# Fitting an antibody to a charged helix and a hydrophobic patch

This site on an HxlR-type helix-turn-helix domain-containing protein from a Thermoprotei archaeon poses two chemical problems at once. A helix presents acidic and basic side chains close together, while the neighboring strands expose nonpolar surface. A binder must complement both in a single orientation.

Target sequence: MKREFWRALRVAEPFTASYIYEILLEISKGPKRFVDLKEACPNEKTRSKRLKELLRKQLIKAVVLEDPFNRPRIFYVLTEKGDRVLSALRKLREVCVEKG

Starting antibody Fv: VH: EVQLQESGPSLVKPSQTLSLTCSVTGDSVSSSRWSWIRKFPGNKLEYMGYISPDGLTNYHPSLKSRISITRDTSKNQHYLQLSSVTTEDTATYYCANFFSDYWGEGTLVTVSA VL: DIVLTQSPATLSVTPGDSVSLSCRASQSVSPALHWYQQKSHESPRLLIKYVSVLESGIPSRFSGSGSGTDFTLSINSVETEDFGMYFCQQNLNHQYTFGGGTKLEIK

Residues are numbered sequentially along each chain. Every structure here is computed, and every effect comes from comparing models rather than from measurement.

At the start, heavy-chain Arg33 and Asp54 form salt bridges with target Asp83 and Arg90. Light-chain Pro31 and Tyr50 share the patch formed by target Pro31, Val63, Leu65, Phe75 and Val77. Each mutant is compared with its parent, the best design so far.

## The heavy chain along the helix

Heavy-chain Ser31Gln/Leu56Val with light-chain Ala32Leu gives a large predicted loss. In the parent, Ser31 grazes target Arg84, Leu56 rests against target Arg90, and Ala32 meets target Pro31. The mutant has no reliable pose, so crowding by the new leucine or lost reach at position 56 remains conjecture. The starting design stays the parent.

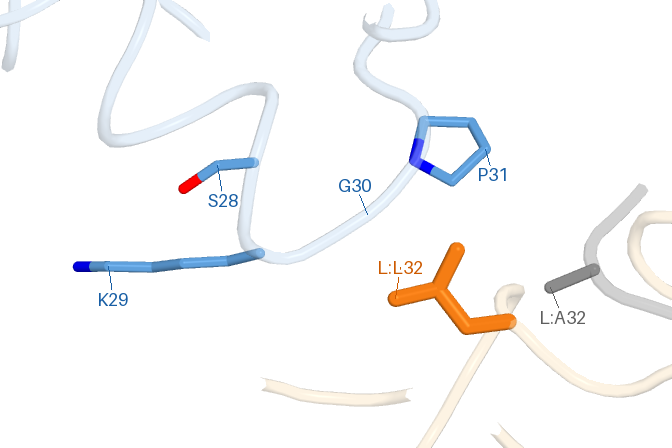
Light-chain Ala32Leu near target Lys29 and Pro31, with the old side chain gray, the new one orange and target residues blue. The close-ups each come from a single predicted structure, whose polar contacts are dashed; the text follows the consensus of the predictions, so the two can differ.

Heavy-chain Ser31Gln/Ser100Phe is predicted to stabilize the complex. The longer glutamine packs against target Arg84 and hydrogen-bonds to it, while position 100 has no steady contact as either residue. Nearby, heavy-chain Ser32 gains a hydrogen bond to target Glu80, Pro53 reaches target Arg84, and Phe98 replaces Phe99 against Glu80. A neutral amide is a plausible partner for arginine, though this pair does not separate the two effects. Both substitutions enter the parent.

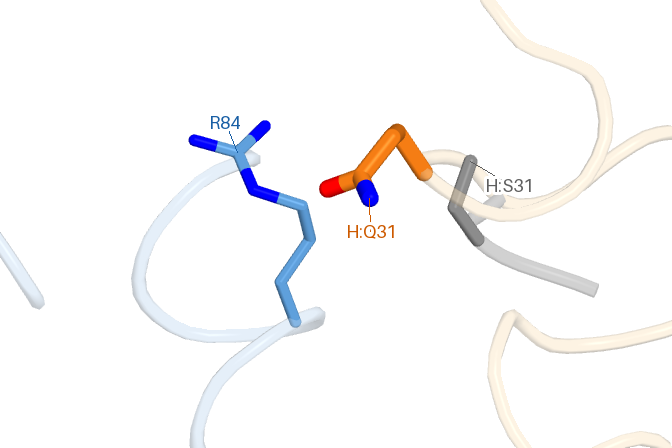
Heavy-chain Ser31Gln beside target Arg84.

With heavy-chain Gln31Val, predicted binding is weaker. Valine still packs against target Arg84, but the hydrogen bond disappears and heavy-chain Pro53 loses its contact with that arginine. In this parent, a short branched side chain seems to support the local arrangement less well, and glutamine stays.

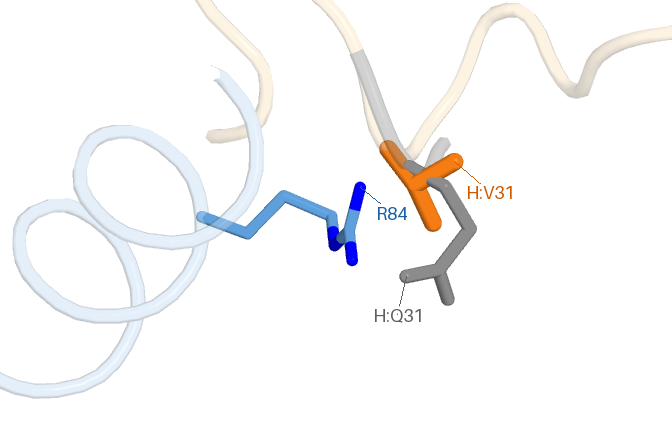
Heavy-chain Gln31Val beside target Arg84.

Heavy-chain Pro53Asp with light-chain Ser52His is predicted to destabilize the complex severely. The proline lies against target Arg84 and Ser87, whereas the serine only brushes target Leu65. Aspartate would remove the ring and bring negative charge near target Asp83, but without a dependable pose neither substitution can be singled out. Neither is kept.

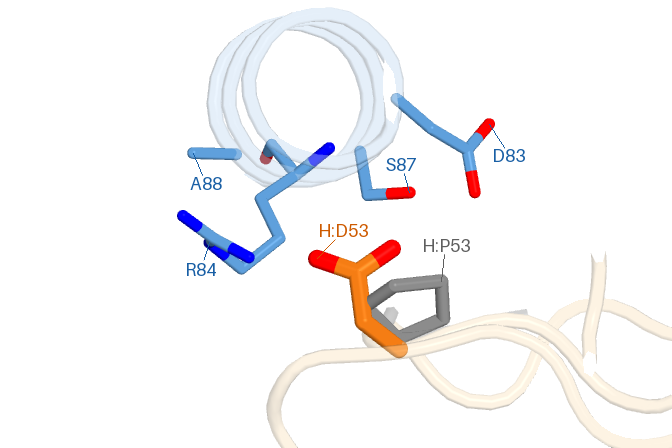
Heavy-chain Pro53Asp, laid onto the parent's pose, near target Asp83, Arg84 and Ser87.

## The light chain at the strands

Light-chain Lys49Arg leaves predicted binding essentially unchanged. Neither side chain at this framework position touches the target steadily, and the positive charge is conserved. The parent retains lysine.

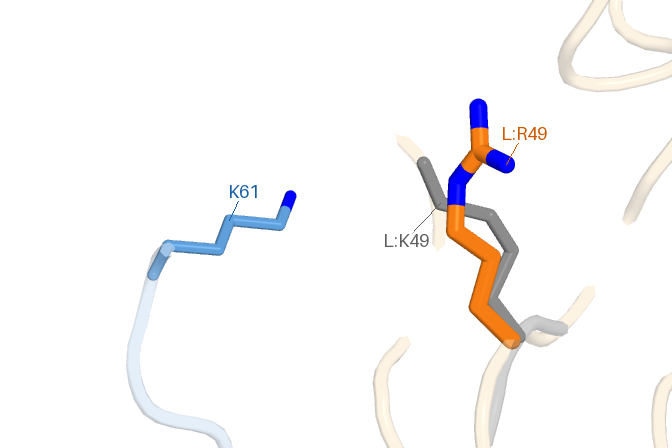
Light-chain Lys49Arg with target Lys61.

A large predicted loss follows light-chain Ala32Phe/Lys49Tyr. Phenylalanine extends alanine's contact with target Pro31 to target Phe75 and Val77, while Tyr49 makes no steady contact. However, light-chain Pro31 and Tyr50 both lose their packing on target Pro31. The new ring may displace its neighbors, and added hydrogen bonds to target Lys29 and Ser87 do not rescue the mutant, which is dropped.

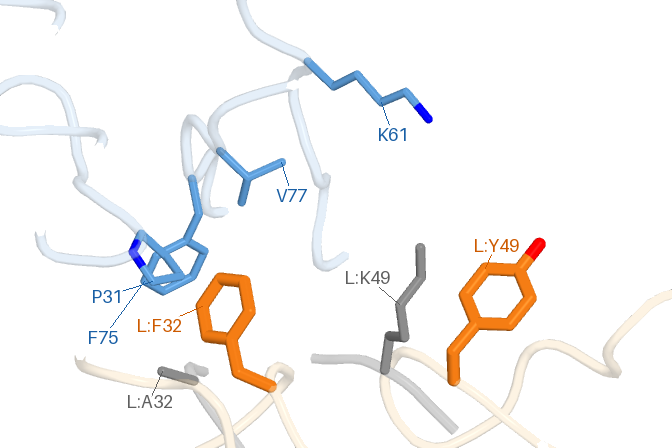
Light-chain Ala32Phe/Lys49Tyr with target Pro31, Lys61, Phe75 and Val77.

Predicted binding is weaker for light-chain Val51Asp/Ser52Lys. Both original residues merely skim target Leu65. Lysine now packs against it and hydrogen-bonds to the backbone of target Glu66, while aspartate remains at its edge. The cost may come from placing a carboxylate beside nonpolar surface and near target Glu66 and Asp67. The parent stands.

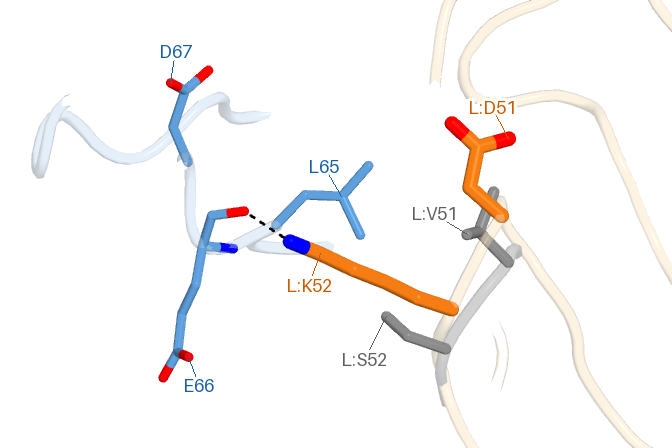
Light-chain Val51Asp/Ser52Lys near target Leu65, Glu66 and Asp67.

Heavy-chain Pro53Ala with light-chain Ser52Leu produces a predicted loss. Leucine packs on target Leu65 more fully than serine, but alanine gives up target Arg84 and scarcely reaches Ser87. Light-chain His94 also leaves target Lys29. The proline's fit on the helix may be worth more than the added leucine contact, and the pair is set aside.

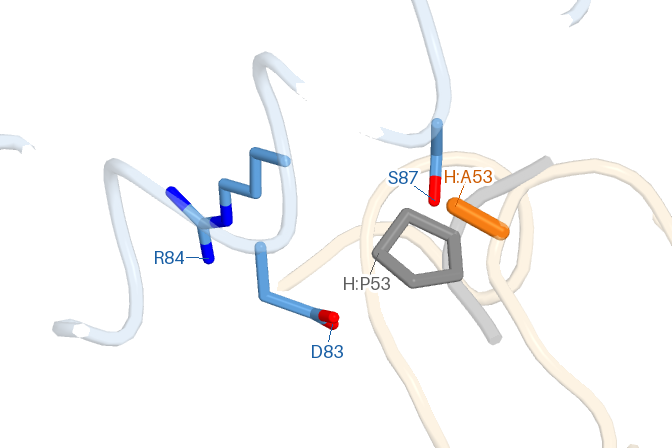
Heavy-chain Pro53Ala near target Asp83, Arg84 and Ser87.

## Around target Pro31 and Lys29

Heavy-chain Asp27Gly/Ser28Pro with light-chain Tyr50Trp yields a predicted gain. Glycine removes a negative charge close to target Glu80, and position 28 remains out of contact. Tryptophan covers target Pro31, Val63 and Val77, as tyrosine does, but with a broader ring. Heavy-chain Phe98 also reaches target Thr79. Reduced repulsion and fuller nonpolar packing are both plausible causes, and all three substitutions are carried forward.

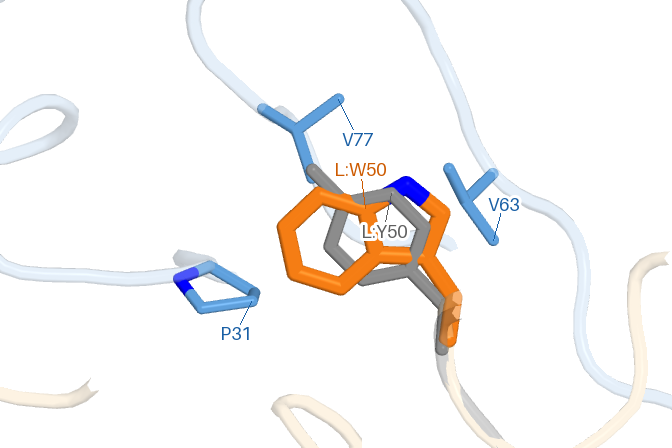
Light-chain Tyr50Trp against target Pro31, Val63 and Val77.

Light-chain Asn93Glu is predicted to destabilize the complex. Asparagine's backbone hydrogen-bonds to the backbone of target Lys29, whereas glutamate hardly meets that residue. Light-chain His94 loses its packing on target Ser28, as does heavy-chain Phe98 on target Thr79. An acid near lysine looks attractive, but this contact appears to depend on loop geometry more than charge. Asparagine stays.

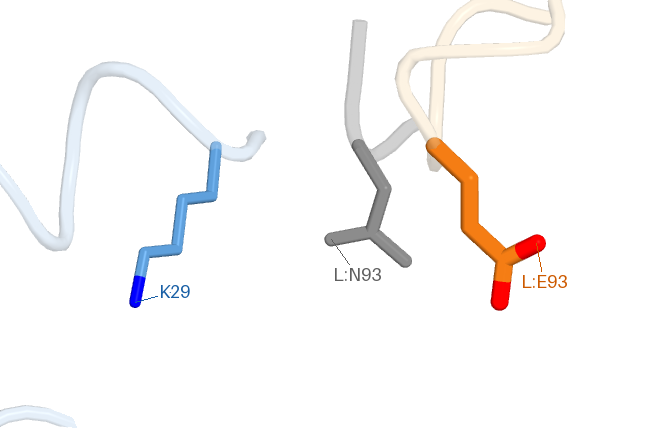
Light-chain Asn93Glu beside target Lys29.

Light-chain Pro31Tyr makes predicted binding stronger. Tyrosine keeps the proline's contacts with target Pro31, Leu65 and Phe75, extends to target Glu66, and hydrogen-bonds to that residue's backbone. A ring with a polar tip seems well suited to a nonpolar patch bordered by exposed backbone. Light-chain Ala32 leaves target Pro31, but Trp50 gains target Leu65, Val53 gains target Val63, and His94 hydrogen-bonds to target Ser28. This mutant becomes the parent.

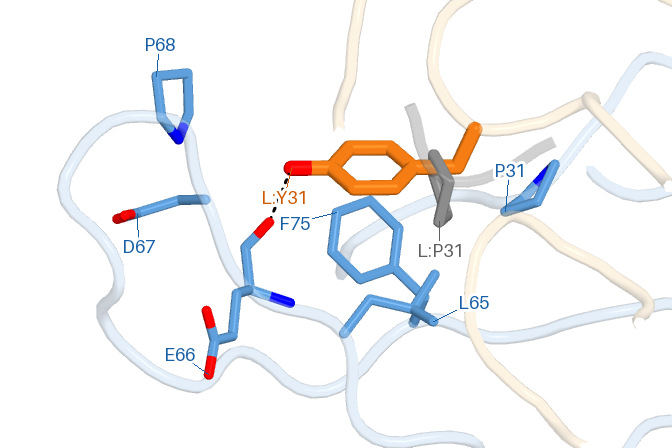
Light-chain Pro31Tyr among target Pro31, Leu65, Glu66 and Phe75.

## Facing target Glu80 and Arg84

Heavy-chain Gln31Phe/Ser32Pro/Phe99Ile has no clear effect on predicted binding. In the current parent, Gln31 packs on target Arg84 and hydrogen-bonds to it through its own backbone, whereas phenylalanine only grazes it. Proline trades serine's hydrogen bond to target Glu80 for packing, and isoleucine loses marginal contacts with target Leu78 and Glu80. These hydrogen bonds therefore seem dispensable in this combination, though the contacts do not show what compensates. The parent is retained.

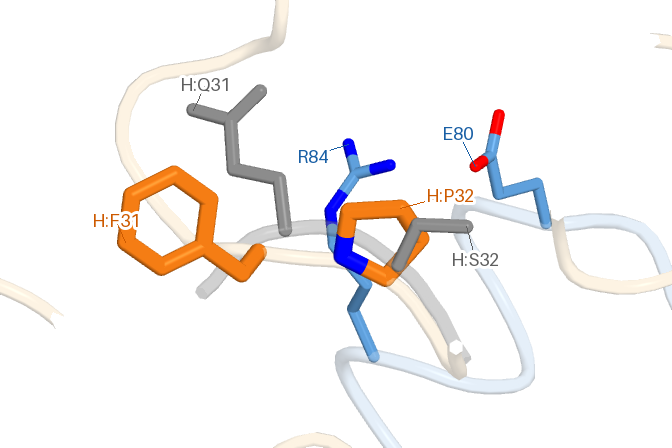
Heavy-chain Gln31Phe/Ser32Pro facing target Arg84 and Glu80.

For heavy-chain Gln31Arg with light-chain Val53Thr, predicted binding is much weaker. Arginine still packs on target Arg84 but sets positive charge against positive charge, and the more polar threonine nearly loses target Val63. Light-chain Tyr31 shifts its hydrogen bond from target Glu66 to Arg73, and Trp50 leaves target Leu65. Repulsion and a disturbed patch may both contribute, and neither substitution is adopted.

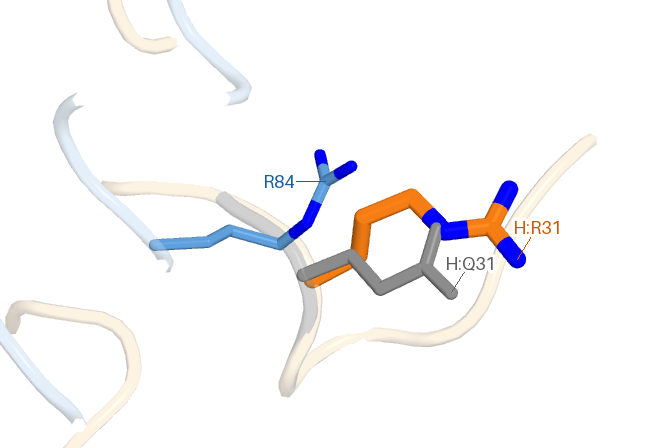
Heavy-chain Gln31Arg beside target Arg84.

Heavy-chain Phe100Ser with light-chain Ser30Gly/Gln95Lys is predicted to be about neutral. Ser100 and heavy-chain Asn97 gain hydrogen bonds to target Glu80, but Phe98 loses target Glu80 and Asp83 while Phe99 moves onto target Leu78 and Glu80. Glycine gives up a faint contact with target Pro31, and position 95 stays clear of the target. CDR-H3 apparently exchanges one arrangement for a comparable one, so the parent stands.

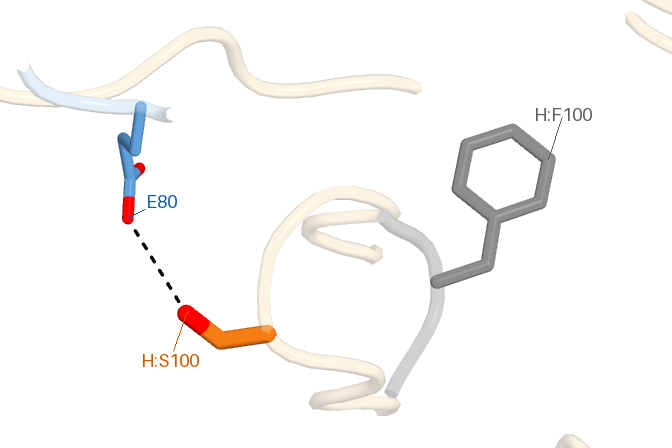
Heavy-chain Phe100Ser near target Glu80, with the parent laid onto the mutant's pose.

A predicted loss accompanies heavy-chain Pro53Asn with light-chain Lys49Gln/Asn91Ser. Asn53 keeps target Arg84 and replaces packing on Ser87 with a hydrogen bond. Gln49 removes a like-charge approach to target Lys61, and position 91 still only brushes target Lys29. These changes look harmless, but light-chain Trp50 loses target Val63. That lost packing, or the loss of proline's rigidity, could explain the result. The mutant is discarded.

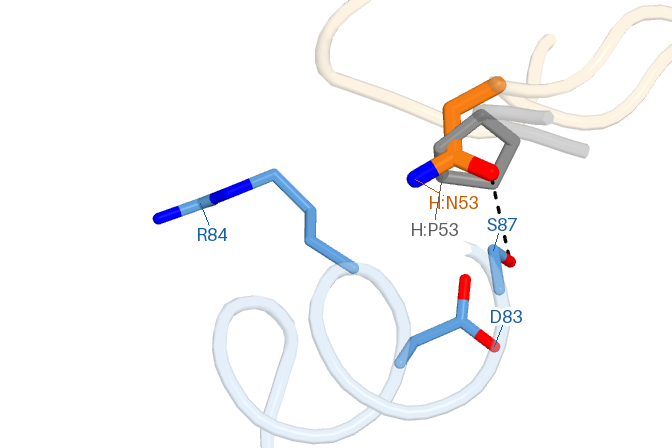
Heavy-chain Pro53Asn near target Asp83, Arg84 and Ser87.

Heavy-chain Phe100Ser alone makes no appreciable difference to predicted binding. Neither residue contacts the target steadily here, although light-chain Lys49 no longer sits close to target Lys61. This reversal suggests that the earlier gain from Ser31Gln/Ser100Phe owes more to glutamine. The parent keeps phenylalanine.

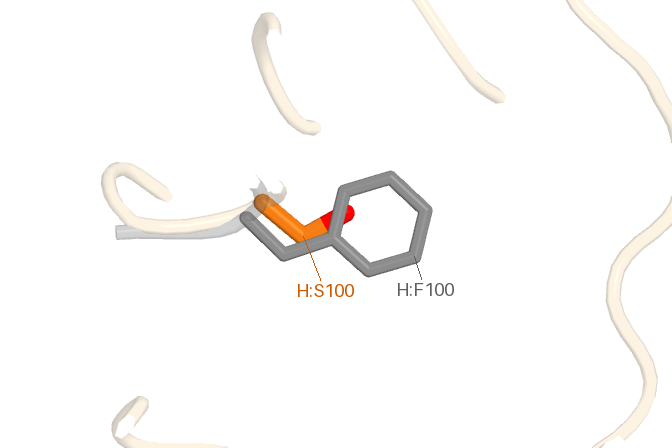
Heavy-chain Phe100Ser, with no target residue close enough to be drawn.

## CDR-L1 and CDR-L3

Heavy-chain Ser32Glu with light-chain Tyr31Trp/Leu92Ile is predicted to destabilize the complex greatly. Glutamate puts an acid where serine hydrogen-bonds to target Glu80, tryptophan lacks the hydroxyl of the tyrosine that reaches target Glu66, and isoleucine alters a marginal contact with target Lys29. No trustworthy pose emerges, so repulsion and poor ring fit are only possibilities. The parent is unchanged.

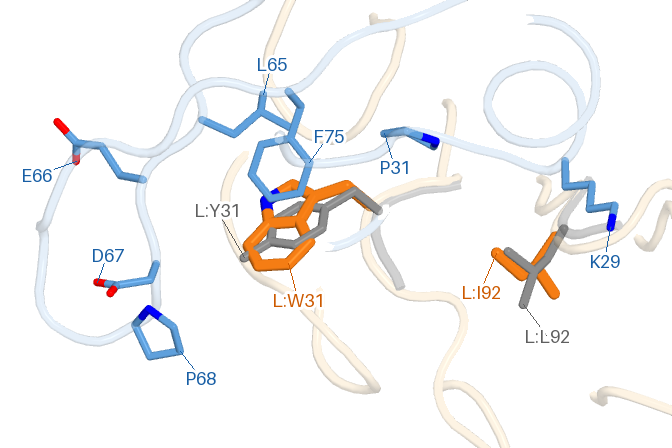
Light-chain Tyr31Trp/Leu92Ile near target Lys29, Pro31, Leu65, Glu66 and Phe75.

Light-chain Tyr31Gly/Asn93Lys brings a large predicted loss. Glycine retains only a trace of contact with target Leu65, and lysine loses the backbone pairing with target Lys29. Light-chain Val53 and His94 also release target Val63 and Ser28. Extra heavy-chain packing does not offset what looks like a general loosening of the light chain, and the mutant is not kept.

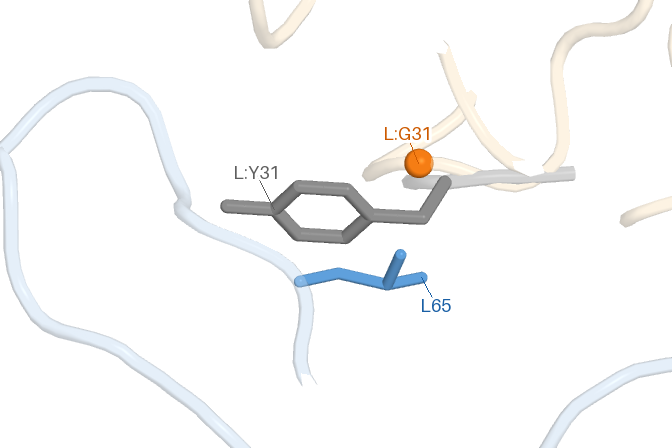
Light-chain Tyr31Gly near target Leu65, with the parent laid onto the mutant's pose.

## What the site asks of a binder

The best design carries heavy-chain Asp27Gly/Ser28Pro/Ser31Gln/Ser100Phe and light-chain Pro31Tyr/Tyr50Trp. Its interface is modelled with confidence, and its predicted binding is much stronger than at the start.

Final sequence: VH: EVQLQESGPSLVKPSQTLSLTCSVTGGPVSQSRWSWIRKFPGNKLEYMGYISPDGLTNYHPSLKSRISITRDTSKNQHYLQLSSVTTEDTATYYCANFFFDYWGEGTLVTVSA VL: DIVLTQSPATLSVTPGDSVSLSCRASQSVSYALHWYQQKSHESPRLLIKWVSVLESGIPSRFSGSGSGTDFTLSINSVETEDFGMYFCQQNLNHQYTFGGGTKLEIK

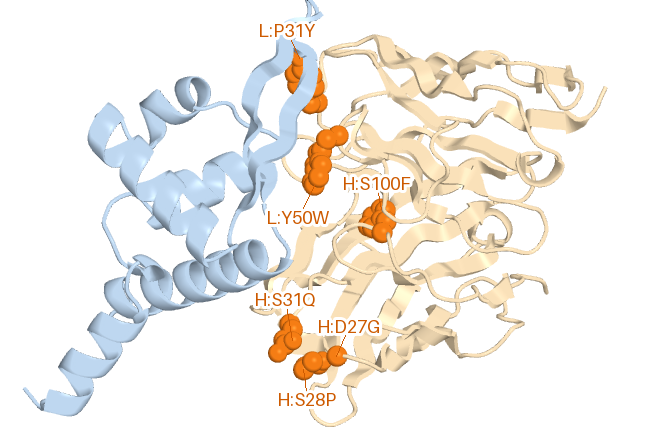
The final complex, with the target pale blue, the binder pale orange and side chains that differ from the start as orange spheres.

On the nonpolar patch, the predictions favor aromatic light-chain residues: Tyr31, which also reaches the backbone of target Glu66, and Trp50, supported by Val53. Light-chain Asn93 and His94 hold the edge at target Lys29 and Ser28. Position 32 is probably best left small, although larger residues appear there only in combinations.

Along the helix, the favored design keeps the salt bridges of heavy-chain Arg33 and Asp54, with Leu56 on target Arg90, Phe98 across target Thr79, Glu80 and Asp83, and neutral Gln31 at target Arg84. Every mutant that replaces heavy-chain Pro53 fares worse, always alongside other substitutions, while position 100 accepts serine or phenylalanine.

The predictions argue against acids near target Glu80, positive charge against target Arg84, and charged replacements for light-chain Asn93. They also disfavor mutants that gain a contact while pulling neighboring residues off the nonpolar patch.